Client: The target is a bacterial protein, the SMODS-associated and fused to various effectors domain-containing protein.

Target sequence: MLIYNQAYDLYHTMFRVLQIMEKTEDVIEIDKLRILDFYLAFPSELMEIRSFRGFKKYKKYIKAEKNKYERVIDRKRLFFKMEHIQLSAIKALISYGIFDAEEFKKGNIKKTYEKLSDDLLSRIQSANEENPNLITLITGPLASMNLFGHLGLKERTNLIEFKYDSI

Starting binder: MTEKEEDEELKKVAKEAKKEVENVTEEEGKNALLMLAVKAAEKAKKLPNSKKAEEFAAKLLDHLMLGYFELPFEEFKKELIEIFEEFA

Consultant: All the structures and outcomes here are model predictions, and none has been checked by experiment.

Client: The first trial puts D62V+Y68L into the binder. What happens?

Consultant: The pair is predicted to destabilize the complex, so the starting design stays. On the binder's third helix, Asp62 hydrogen-bonds to target Ser117 and Tyr68 rests against target Tyr11. Valine's side chain cannot form that bond, and leucine has no aromatic ring. Either could matter, but the variant has no reliable placement to inspect.

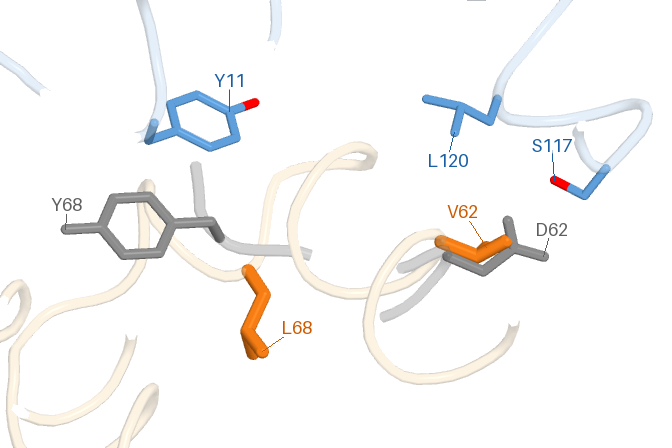
D62V+Y68L is shown with old side chains in gray, new ones in orange, and target Tyr11, Ser117 and Leu120 in blue. Throughout, dashed lines are the polar contacts of just the one model drawn; some don't hold up in repeat predictions, and the text doesn't count them.

Client: What about E54R+L61G?

Consultant: A predicted loss, with the binding geometry left uncertain. Binder Glu54 lies near the like-charged target Glu114, so arginine seems reasonable there. But binder Leu61 nestles among target Tyr96, Ile98 and Leu120. Glycine removes that hydrophobic side chain and tends to loosen helices, which may outweigh any benefit from the charge.

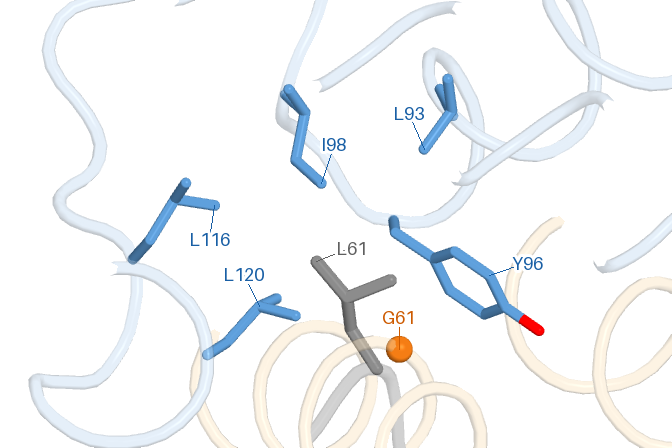
L61G is shown with target Leu93, Tyr96, Ile98, Leu116 and Leu120.

Client: How does E42Q fare?

Consultant: It is predicted to destabilize the complex. Glu42, on the binder's second helix, only grazes target Ser95. Glutamine keeps the shape and drops the charge, and the variant cannot be placed with confidence. So faint a contact does not explain the result.

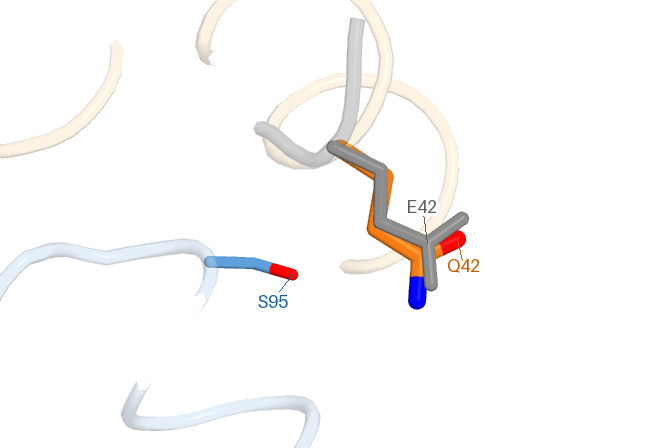
E42Q appears beside target Ser95.

Client: And E54L+L60V?

Consultant: This gives a predicted loss and no dependable arrangement. Leucine removes the binder's negative charge near target Glu114, while valine shortens binder Leu60, which leans on target Tyr96. Valine's shorter reach and poorer fit to helices may be the cost, though the swaps are not separated.

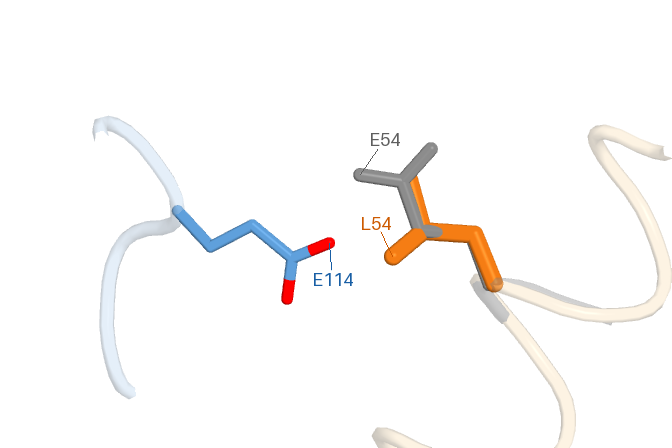
E54L is shown near target Glu114, with the variant laid onto the earlier design's pose.

Client: What does M65L do?

Consultant: It is predicted to destabilize the complex. Binder Met65 fits against target Tyr11, Met14, Phe15 and Leu120, and its backbone hydrogen-bonds to that tyrosine. The variant's contacts are uncertain. Since leucine is also hydrophobic, the patch probably prefers methionine's long, flexible, unbranched shape.

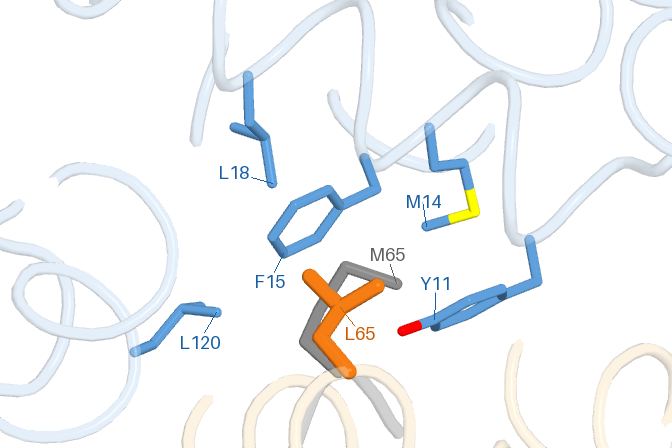
M65L is drawn among target Tyr11, Met14, Phe15, Leu18 and Leu120.

Client: How about K45S+F69E?

Consultant: A large predicted gain makes this the best design so far, and both swaps carry forward. On the binder's second helix, Lys45 touches target Ile94 and Ser95, whereas the smaller serine touches only Ser95. On the third, Glu69 keeps phenylalanine's contact with target Tyr11 and adds a hydrogen bond to it. The second helix also changes partners: binder Leu34 moves from target Leu10 to Ala7, binder Met35 meets both, and binder Val38 leaves target Ala92 and Tyr96. Less bulk at one site and a polar partner at the other may both help, but neither swap can take sole credit.

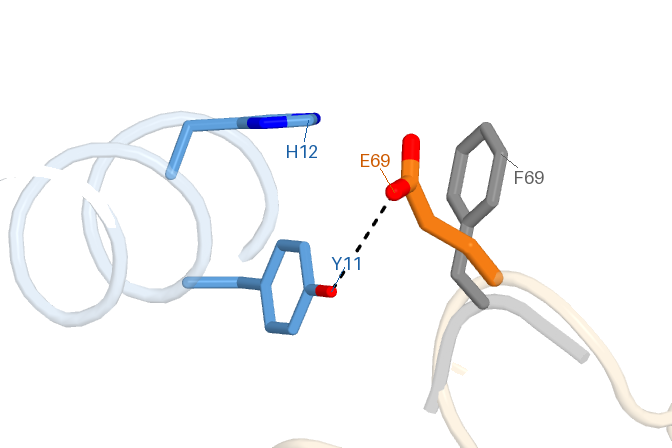
F69E is shown with target Tyr11 and His12.

Client: From there, what does S45N+M65S do?

Consultant: It is predicted to destabilize the complex greatly, leaving no trustworthy placement. Asparagine adds bulk beside target Ser95. Serine is small and polar, a poor substitute where binder Met65 covers target Tyr11, Met14, Leu18 and Leu120. That swap is the likelier cause, given the result with M65L.

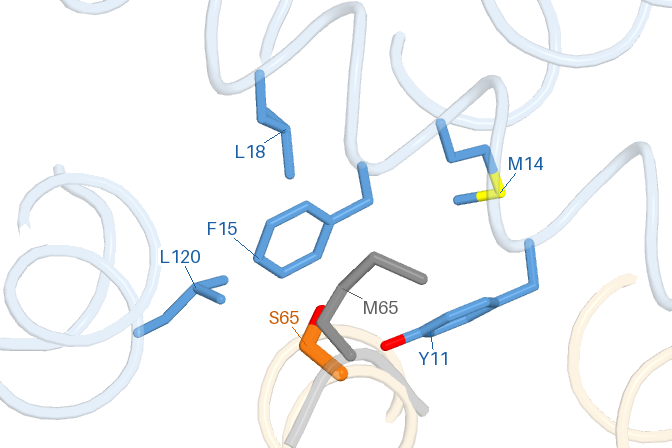
M65S is overlaid on the earlier design's pose, with target Tyr11, Met14, Phe15, Leu18 and Leu120.

Client: And V24F+Y68I?

Consultant: The outcome is a predicted loss. Binder position 24 lies in a loop, where neither residue holds a contact with the target. Binder Tyr68 spans target Tyr8 and Tyr11, but isoleucine reaches only Tyr11, and the second helix loses touch with target Ala7. The broad ring may suit this aromatic surface better, although an effect of the loop swap cannot be excluded.

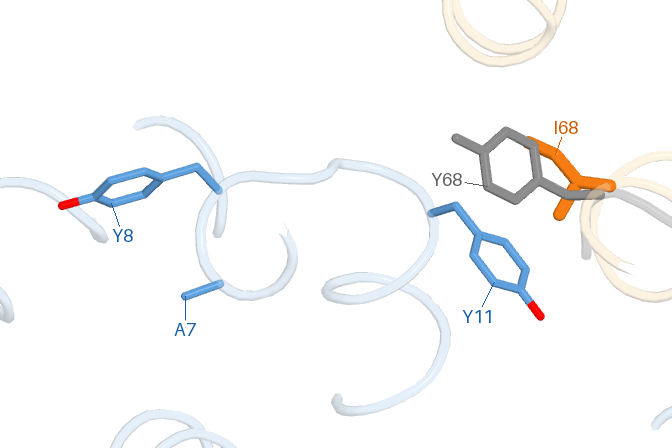
Y68I appears with target Ala7, Tyr8 and Tyr11.

Client: What comes of N31G+M35I?

Consultant: Predicted stability is about the same, so neither swap is kept. Binder Asn31 hydrogen-bonds to target Asn5 and touches Ala7, while binder Met35 lies against target Ala7 and Leu10. Neither replacement makes a lasting contact. New contacts may compensate: binder Leu34 with target Leu10, binder Val38 with target Ala92, and a hydrogen bond from binder Glu69 to target His12.

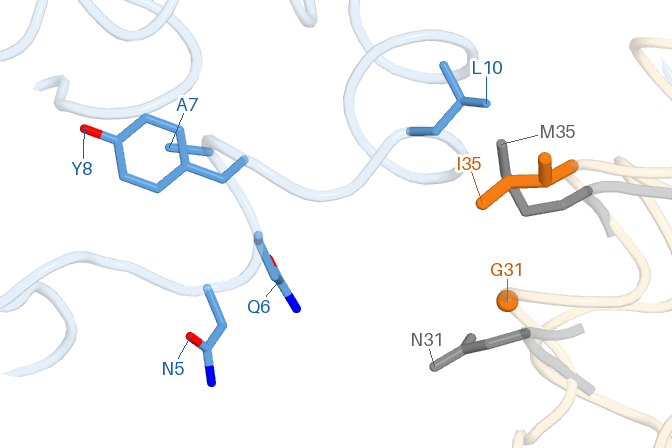
N31G+M35I is shown with target Asn5, Gln6, Ala7, Tyr8 and Leu10.

Client: What about L60F+L61A?

Consultant: A large predicted loss, with no clear binding position. Binder Leu60 only brushes target Tyr96, and phenylalanine may crowd that spot. Alanine removes most of the side chain that binder Leu61 sets against target Tyr96 and Leu120. Both trials that shrink Leu61 lose, suggesting that its bulk matters, though neither isolates it.

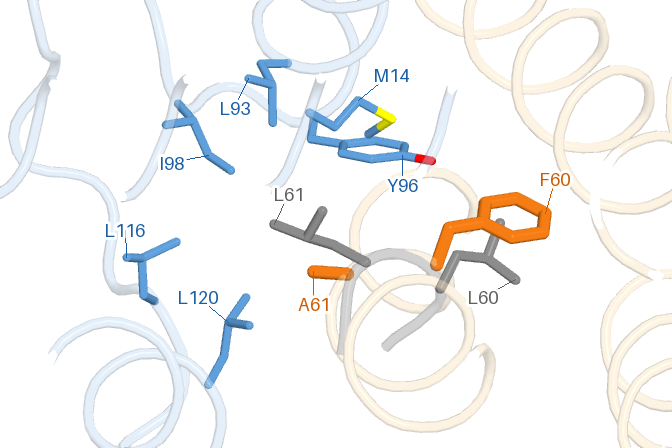
L60F+L61A is drawn with target Met14, Leu93, Tyr96, Ile98, Leu116 and Leu120.

Client: How does M65W fare?

Consultant: It is predicted to destabilize the complex sharply. Tryptophan keeps methionine's contacts with target Tyr11, Met14, Leu18 and Leu120 and adds Phe15, while the backbone hydrogen bond switches from target Tyr11 to Arg123. The binder's second helix also leaves target Ala7 for other contacts. These changes alone do not explain the loss, but the rigid ring may fit awkwardly where methionine can bend.

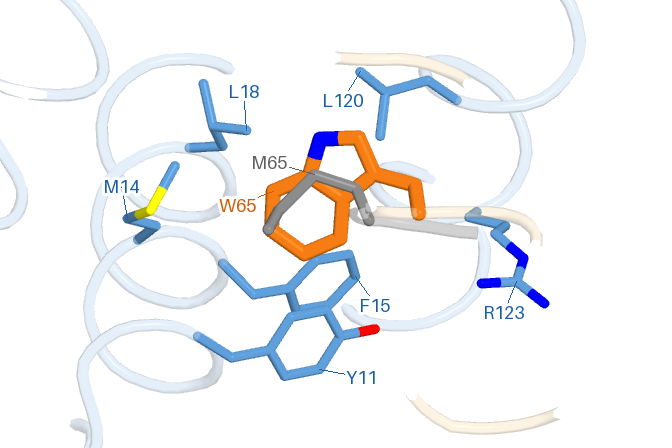
M65W appears among target Tyr11, Met14, Phe15, Leu18, Leu120 and Arg123.

Client: And A57E+M65V?

Consultant: The predicted loss is large, and the new geometry is unresolved. Binder Ala57 sits against target Tyr96, where glutamate brings both size and charge. Valine at binder position 65 is short and branched, and probably cannot reach across the patch around target Met14. Either swap could do harm.

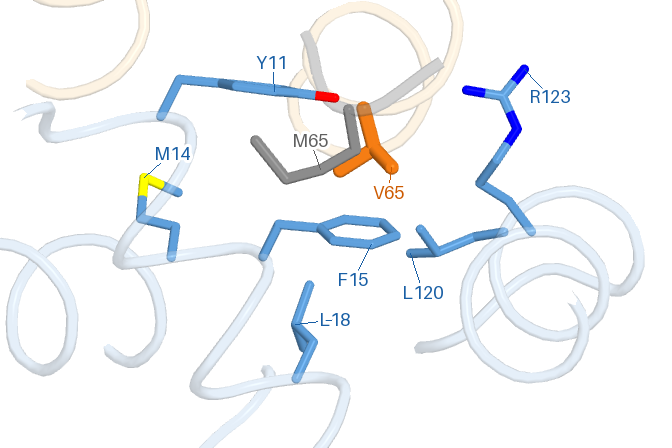
M65V is shown with target Tyr11, Met14, Phe15, Leu18, Leu120 and Arg123.

Client: What does Y68M+E69Y do?

Consultant: This pair is predicted to destabilize the complex greatly. Binder Met68 holds neither of tyrosine's contacts with target Tyr8 and Tyr11. Binder Tyr69 still touches target Tyr11, but hydrogen-bonds to target Asp9 instead. A ring at position 69 apparently cannot stand in for one at 68, though removing the glutamate may contribute too.

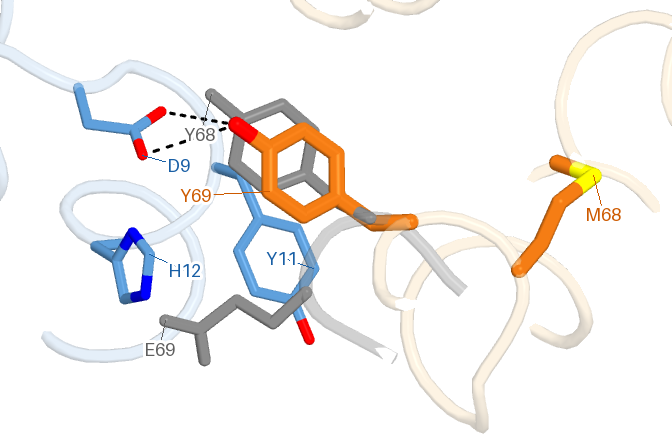
Y68M+E69Y is shown with target Asp9, Tyr11 and His12, with the old binder laid onto the new pose.

Client: How about E54K+L64I?

Consultant: It is predicted to stabilize the complex and becomes the best design so far. Lysine removes the like-charge pairing of binder Glu54 with target Glu114, without forming a steady contact in this model. Binder position 64 only skims target Tyr11 and Tyr96, before and after. Relief of repulsion is plausible but unproven. Arginine and leucine also remove that negative charge, so this reading requires that their partner swaps account for the earlier losses.

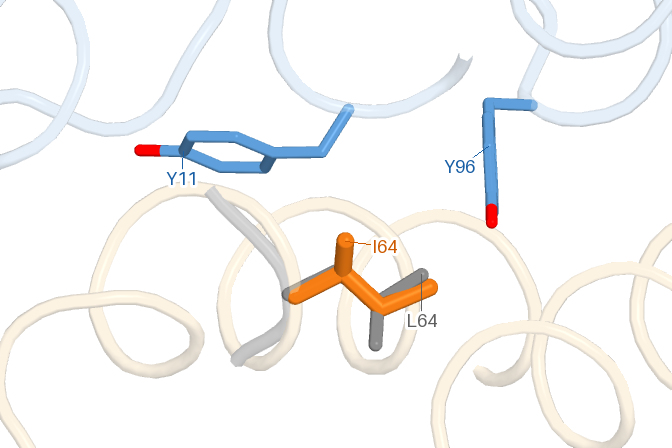
L64I appears with target Tyr11 and Tyr96.

Client: What about N31G alone?

Consultant: No real change is predicted, and Asn31 stays. Glycine gives up the hydrogen bond to target Asn5 and keeps only a faint touch on target Ala7. Together with the earlier paired trial, this suggests that the bond contributes little.

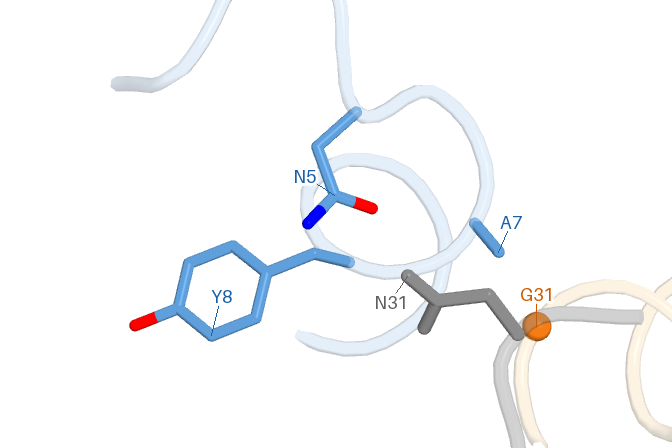
N31G is drawn with target Asn5, Ala7 and Tyr8.

Client: And A37N?

Consultant: A predicted gain, so it joins the best design so far. Ala37, on the binder's second helix, hardly reaches target Tyr96, whereas asparagine hydrogen-bonds to it. Tyrosine has a polar hydroxyl as well as a ring, and giving it a polar partner probably helps. Elsewhere, binder Lys54 gains a salt bridge with target Glu114, and binder Met65 loses its backbone bond to target Tyr11.

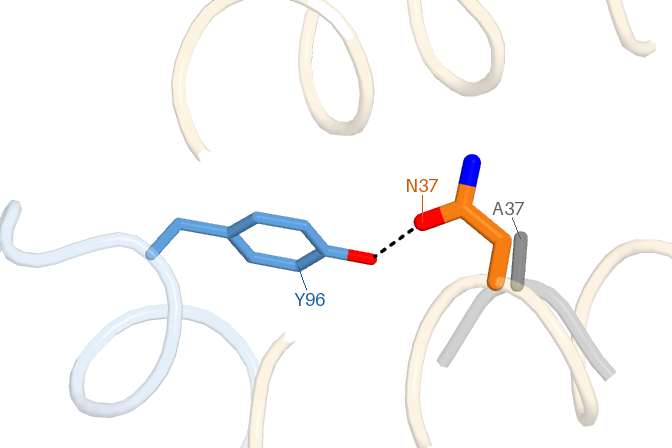
A37N is shown beside target Tyr96.

Client: What comes of E69T?

Consultant: The prediction is essentially unchanged, so Glu69 stays. In the best design so far, it touches target Tyr11 and hydrogen-bonds to target His12. Threonine keeps only the Tyr11 contact, while binder Met65 regains its backbone bond to that residue. A negative charge here therefore seems optional.

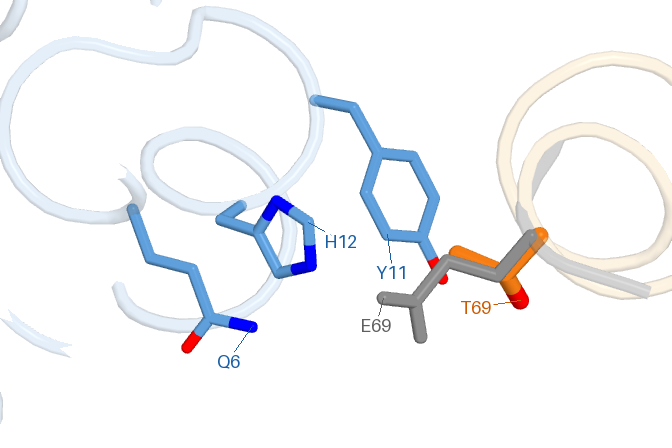
E69T appears with target Gln6, Tyr11 and His12.

Client: How does E42T fare?

Consultant: It is predicted to be neutral and is not kept. Both side chains merely graze target Ser95. Binder Asn31 and Leu34 gain contacts around target Asn5 and Ala7, while the same helix gives up contacts with target Leu10, Tyr11 and Ala92. The exchange appears about even.

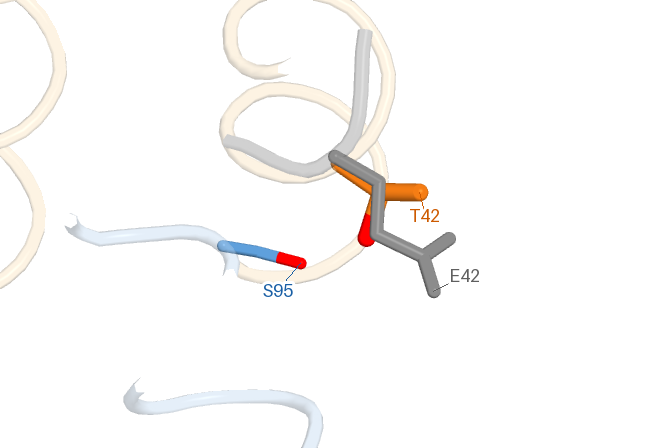
E42T is drawn beside target Ser95.

Client: Which design is best overall?

Consultant: The one carrying A37N+K45S+E54K+L64I+F69E, a large predicted gain over the start, with a confidently modelled interface.

Final binder: MTEKEEDEELKKVAKEAKKEVENVTEEEGKNALLMLNVKAAEKASKLPNSKKAKEFAAKLLDHIMLGYEELPFEEFKKELIEIFEEFA

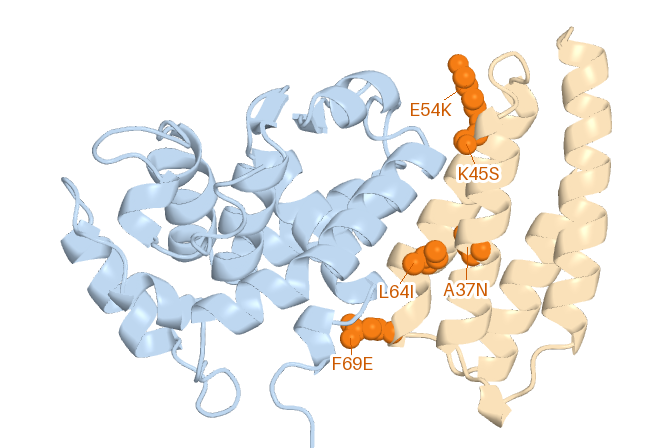
The whole final complex shows the target in pale blue, the binder in pale orange, and side chains that differ from the start as orange spheres.

Client: So what does this target want from a binder?

Consultant: The predictions favor a well-fitted hydrophobic face on the binder's third helix. Met65 is the clearest case, lying against target Tyr11, Met14, Phe15, Leu18 and Leu120. Paired swaps also support a full-sized leucine at binder position 61, against target Tyr96, Ile98 and Leu120, and an aromatic ring at 68, against target Tyr11.

Around that core, they favor polar partners, most clearly binder Asn37 for target Tyr96. The best design also sets a small Ser45 by target Ser95, a positive Lys54 by target Glu114, Asp62 by target Ser117 and Glu69 by target His12, though their separate benefits are not established. Threonine serves about equally at binder position 69, and Asn31 looks dispensable.

The predictions argue against shrinking, branching or enlarging binder Met65, and against glutamine at 42. Less certainly, they disfavor trimming Leu61, removing the Tyr68 ring, or placing negative charge at binder positions 54 and 57, which face target Glu114 and Tyr96.